An isoleucine, set in a helix among acidic and basic neighbors, was the landmark of this site on a bacterial DUF4145 domain-containing protein. The binder was a nanobody, and all of its CDR loops reached the target. Every structure here was modelled, and the effect of each edit on binding was calculated rather than measured.

Target sequence: MDQETVRIFPAPQDVSEDLPERARAYLDQAISSLSAPAGAVMLAASAVDSMLKAKNLTSGGLYARIDEAAKAHLITAEMAQWAHDVRLDANDQRHADDSAPLPDEAQARKCVEFALALGQFMFVLPARVQRGIKSAQGAT

Starting nanobody: QVQLVESGGGLVQAEGSLRLSCLVSGDIPFFLLMGWYRQAPGKQREFVARITIFDKTKYADSVRGRFTISKDNSKKTLYLQMGSLQPEDTAVYYCRLEGSDEYWGQGTQVTVSS

Residues are numbered sequentially along each chain, not by an antibody scheme. The isoleucine was the target's I31. In the starting model, the binder's T52 and F54 in CDR2 lay against it, with F54 also reaching a patch that included the target's V15, L19, L27 and L116. Nearby, the binder's K56 formed a salt bridge with the target's D28. CDR1 rested on the target helix running from R109 to Q120, and CDR3 met the charged end of that stretch, pairing the binder's E98 with R109 and hydrogen bonding its S100 to E113.

## Trial 1: L32F+G99I+E102R

Relative to the starting design, L32F+G99I+E102R was predicted to strongly disfavor complex formation. L32 in CDR1 had rested against the target's R109 and V112. In CDR3, G99 had only grazed R109, and E102 had no lasting contact. The variant could not be placed on the target with confidence, so there were no new contacts to read. Added bulk at 32 and 99, or a more positive loop facing a basic surface, could each have been responsible.

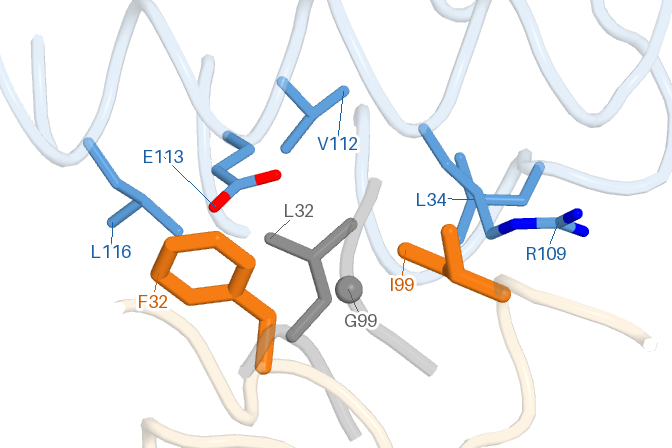
L32F and G99I, with the variant laid onto the earlier pose near the target's R109, V112 and E113; old side chains are gray, new ones orange and target residues blue. Throughout, dashed lines are the polar contacts of just the one model drawn; the text counts only contacts that most of the models share.

## Trial 2: P29S

With P29S in CDR1, predicted binding held about level. Neither the proline nor the serine kept up a contact with the target. The loop apparently did not depend on the rigid proline ring, but a small polar side chain offered nothing in its place. The starting design was retained.

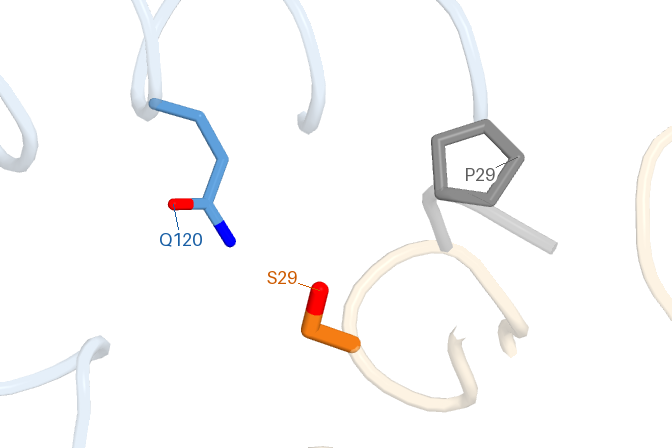
P29S, with the old binder laid onto the new pose and the target's Q120 drawn.

## Trial 3: P29L

The computed outcome of P29L was a large gain in binding. Where proline had made no stable contact, leucine reached the target's W82 and E113, and the binder's L33 also settled against the target's I31. Since serine had changed little, simply removing proline was unlikely to be the cause. More probably, leucine supplied the reach and nonpolar surface to cover part of the tryptophan and the glutamate's methylene groups. P29L was carried forward as the best design so far.

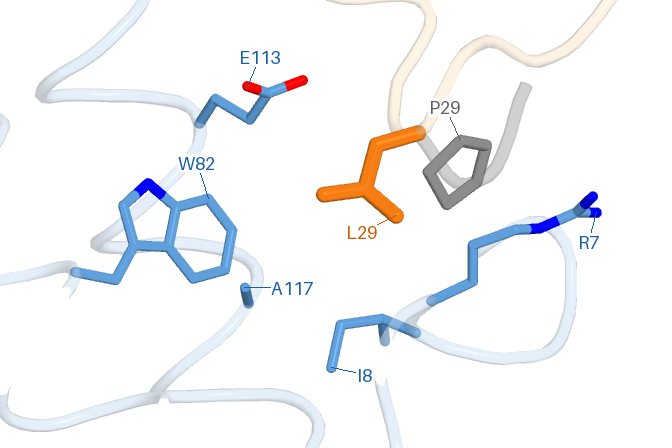
P29L, with the target's W82, E113 and A117 among the residues drawn.

## Trial 4: R50S

The binder bearing R50S was expected to engage the target less tightly than the best design so far. R50 in CDR2 had only brushed the target's S32, and serine lost even that. Although the binder's I53 gained contact with the target's L116, its L33 came away from I31 and its K56 no longer lay against D28. The long arginine may have been supporting neighboring binder side chains more than gripping the target itself. R50 was kept.

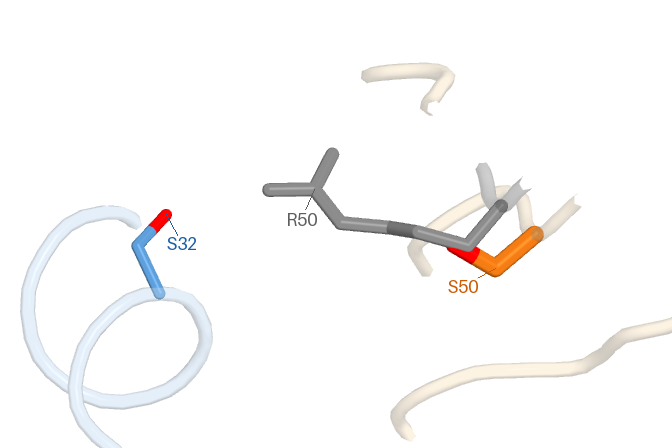
R50S beside the target's S32.

## Trial 5: I53V

The I53V variant roughly matched the best design so far in predicted binding. I53 in CDR2 had made glancing contact with the target's P12, I31 and L116. Valine sat against V15 instead, while the binder's K56 lost its close packing with the target's D28. Both side chains are nonpolar and beta-branched, and the position seemed to tolerate the loss of one carbon. With nothing gained, isoleucine stayed.

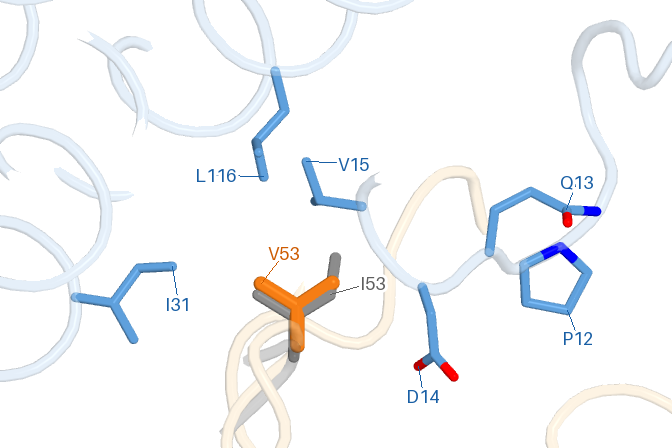
I53V among the target's P12, V15, I31 and L116.

## Trial 6: D101Q

Compared with the best design so far, D101Q appeared in the model to disfavor complex formation. Aspartate and glutamine at this CDR3 position both just skimmed the target's R109, so the contacts did not explain the loss. One plausible reading was electrostatic: a negative charge near the target's R109 and K110 can help without forming a salt bridge, and glutamine is neutral. The edit was dropped.

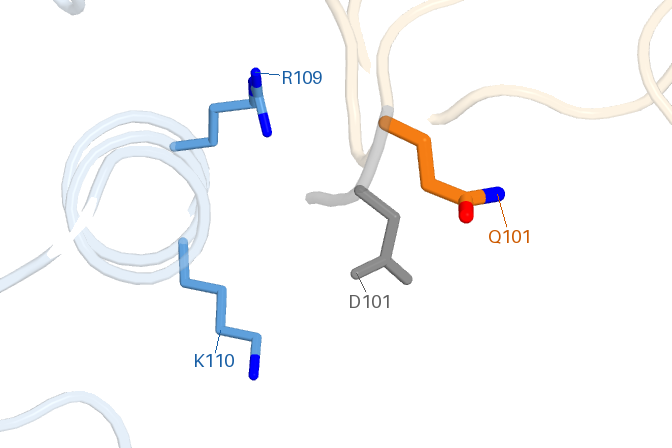
D101Q near the target's R109 and K110.

## Trial 7: F30L+S100Y+D101Y

Under F30L+S100Y+D101Y, predicted binding worsened sharply. F30 in CDR1 had covered the target's P12, E113, L116 and A117. In CDR3, S100 had lightly touched A106, R109, K110 and E113, and D101 had sat at the edge of R109. No reliable binding arrangement emerged for the variant. Adjacent tyrosines might have crowded CDR3 against the helix, and the charge at 101 was gone again, but the edits could not be judged separately. None was kept.

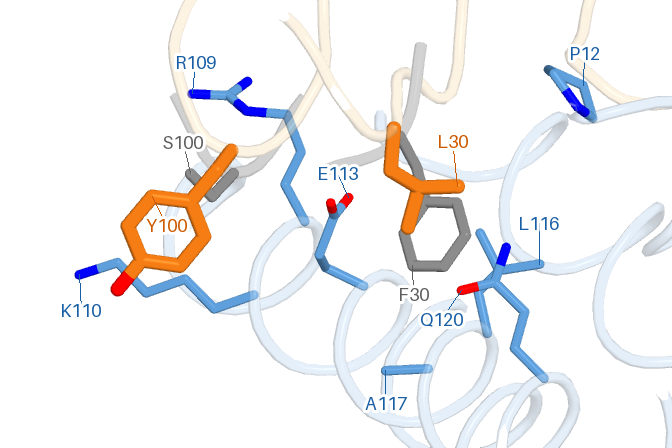
F30L and S100Y along the target's R109, K110, E113, L116 and A117.

## Trial 8: F54L

The modelled result of F54L was a large loss of binding. The phenylalanine in CDR2 had lain against the target's S16, R24, L27, D28 and I31. Leucine kept L27, D28 and I31 and touched L116, but no longer reached S16 or R24. The binder also shifted: its I53 met the target's L116, while L29 left E113, F30 left A117, and the salt bridge from K56 to D28 broke. Being nonpolar was evidently not enough here. The broad, flat ring probably filled the patch in a way that held the rest of the binder in register, and F54 remained.

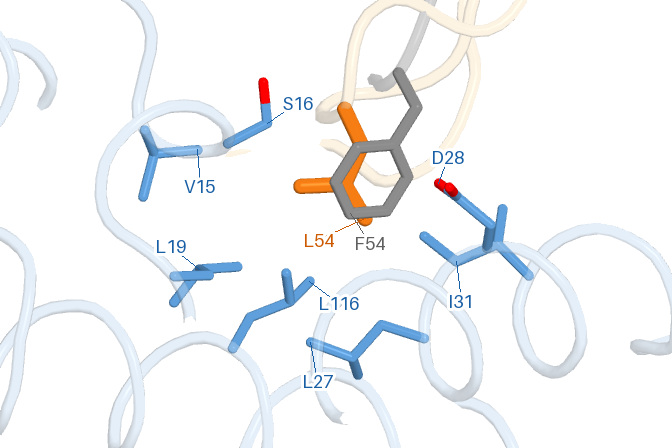
F54L with the target's S16, L27, D28, I31 and L116.

## Trial 9: S100I

The binder carrying S100I was predicted to hold the target far less tightly than the best design so far. Isoleucine pressed against the target's K110 and E113, which serine had only touched lightly, so closer contact did not mean a better interface. A bulky nonpolar group probably shielded those charges from water without offering a hydrogen bond in return. That would also fit the earlier variant with tyrosine here, although it carried other edits. Serine was retained.

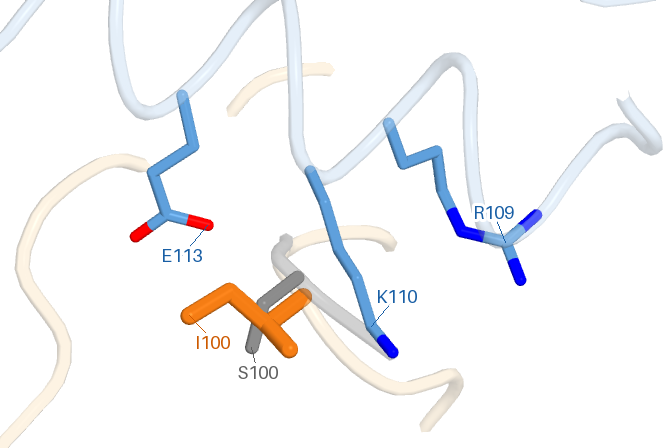
S100I facing the target's R109, K110 and E113.

## Trial 10: F54H

F54H left the binder well behind the best design so far in computed binding. The phenylalanine's contacts across the target's S16, R24, L27, D28 and I31 gave way to a complex too uncertain to interpret. Histidine is flat and aromatic, but smaller and much more polar. Taken with leucine, it suggested that this patch needed both the breadth and the nonpolar face of a phenyl ring. The edit was discarded.

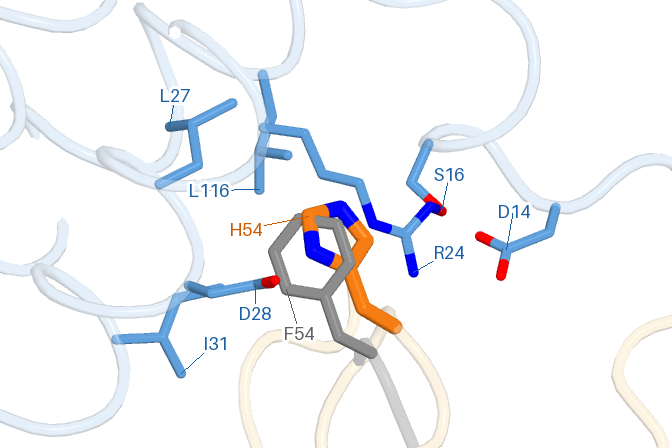
F54H with the target's S16, R24, L27, D28 and I31.

## Trial 11: D27W+L29H+S100Y

Against the best design so far, D27W+L29H+S100Y seemed, by prediction, to heavily disfavor the complex. In CDR1, D27 had been in marginal contact with the target's R7, and L29 had leaned on W82 and E113. S100 had sat lightly on the charged helix. The variant found no dependable position on the target. It gave up a favorable leucine, removed an acid near an arginine and again enlarged position 100, so several explanations were open. All of these edits were set aside.

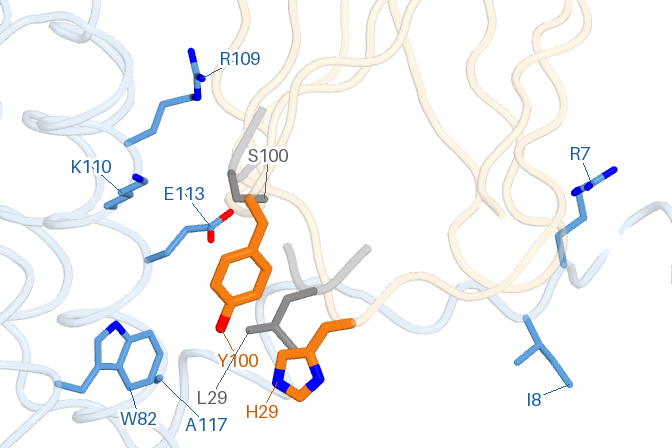
L29H and S100Y with the target's W82, R109, K110 and E113.

## Trial 12: I53N

With I53N, modelled binding fell steeply. Isoleucine had been only loosely in touch with the target's P12, I31 and L116, yet with asparagine no convincing complex was obtained. Because valine had been tolerated, polarity was a likelier cause than size. An amide in these greasy surroundings would give up water and probably find no hydrogen-bonding partner. I53 was kept.

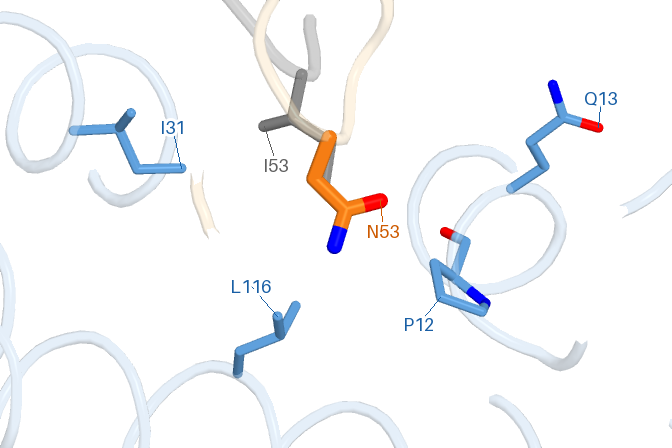
I53N near the target's P12, I31 and L116.

## Trial 13: L32Y

The predicted effect of L32Y was a large drop in binding. Leucine had sat against the target's R109 and V112. Tyrosine kept V112 but left R109 and reached across to I31, L34 and L116. The binder moved, and its L29 and F30 both lost the target's E113. The ring seemed too large to fit without displacing CDR1, which would also be consistent with the earlier variant that included L32F. Leucine stayed.

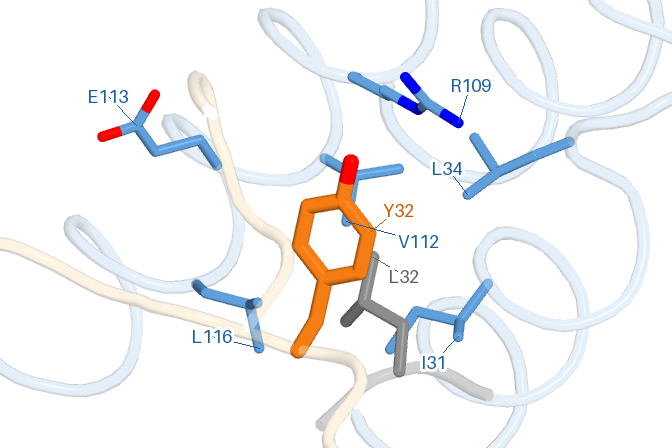
L32Y among the target's I31, L34, R109, V112 and L116.

## Trial 14: F30V+L33F+G99T

The binder with F30V+L33F+G99T was expected to engage the target more tightly than the best design so far. In CDR1, V30 kept the target's L116 and reached Q120, giving up the phenylalanine's contacts with P12, E113 and A117. F33 kept the leucine's contact with I31 and extended to L34. In CDR3, T99 grazed E113 as well as R109.

The binder settled into a new position, with its L32 against the target's E113 and its I53 against L116. There were apparent costs: L29 left E113, E98 no longer packed against R109, and the binder's D55 came close to the target's D14, a like charge. Less bulk at 30 and more at 33 may have seated CDR1 better, but no single edit could take the credit. The combination was carried forward as the best design so far.

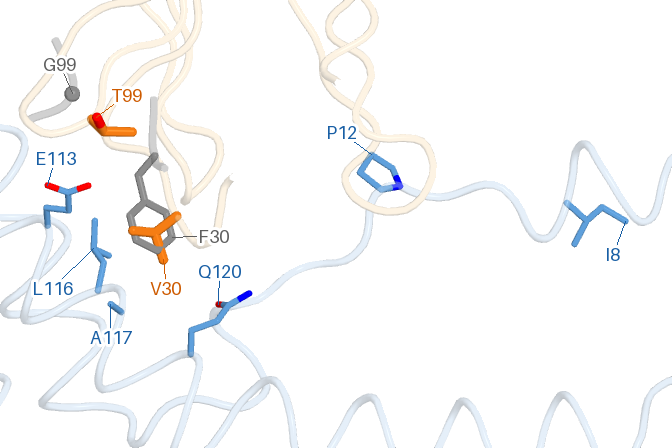
F30V and G99T with the target's P12, E113, L116, A117 and Q120.

## Trial 15: F31Y

The F31Y variant underperformed the best design so far in predicted binding. F31 in CDR1 had barely reached the target's L116, whereas tyrosine lay against F9 and the binder shifted. The binder's V30 traded the target's Q120 for E113, and its L32 gained I31 and L34, but F33 lost I31 and S100 lost R109. Accommodating the extra hydroxyl may have cost more in existing contacts than it returned in new ones. The edit was not kept.

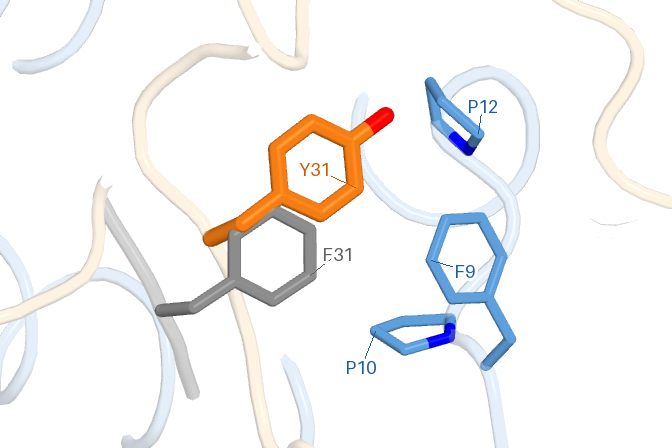
F31Y beside the target's F9, P10 and P12.

## Trial 16: T99S

Relative to the best design so far, T99S was computed to weaken the association. Threonine and serine both made only light contact with the target's R109 and E113, so direct contacts offered no explanation. Elsewhere, the binder's V30 gained E113 and its D55 moved away from D14, but S100 lost its hold on R109. Threonine's branched side chain may have steadied CDR3, though branching was no guarantee, given the poor showing of the combination containing G99I. T99 was retained.

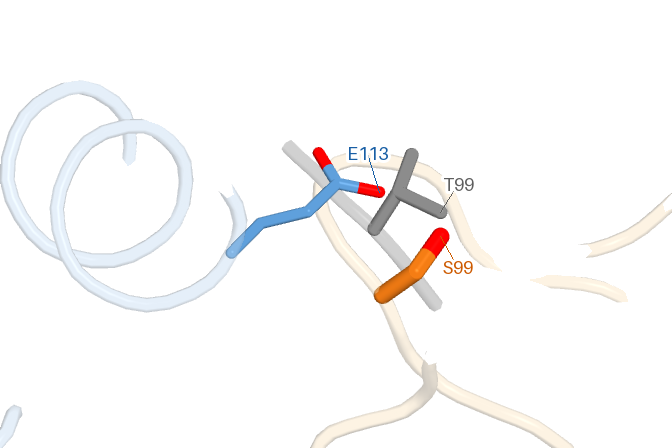
T99S near the target's E113.

## The resulting design

The best design overall came from trial 14 and carried P29L+F30V+L33F+G99T. It was predicted to bind far better than the starting nanobody, and its interface was modelled with confidence.

Final nanobody: QVQLVESGGGLVQAEGSLRLSCLVSGDILVFLFMGWYRQAPGKQREFVARITIFDKTKYADSVRGRFTISKDNSKKTLYLQMGSLQPEDTAVYYCRLETSDEYWGQGTQVTVSS

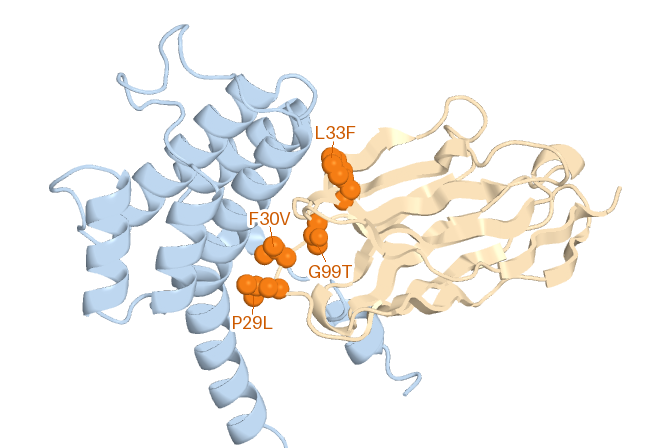
The whole final complex, with the target pale blue, the binder pale orange and side chains that differ from the start shown as orange spheres.

## What this target wants

The predictions favored a nonpolar center with polar partners at its edges. The binder's F54 appeared to be the anchor, covering the target's V15, L19, L27, I31 and L116, and neither leucine nor histidine could replace it. Beside it, T52 touched I31, and position 53 called for a nonpolar side chain such as isoleucine or valine.

In CDR1, the models favored leucine at 29, which ended up against the target's A117, and leucine at 32, along R109, V112, E113 and L116. V30 against L116 and Q120, and F33 against I31 and L34, were supported only as a set with T99.

At the edges, the final model paired the binder's K56 with the target's D28 and E98 with R109, and hydrogen bonded S100 to E113 and framework N73 to the backbone of Q13. The predictions favored keeping R50, threonine rather than serine at 99, a small polar residue at 100 and an acid at 101. They argued against tyrosine at 31 or 32, a polar side chain at 53, a smaller one at 54 and bulk at 100, even where such edits brought new contacts.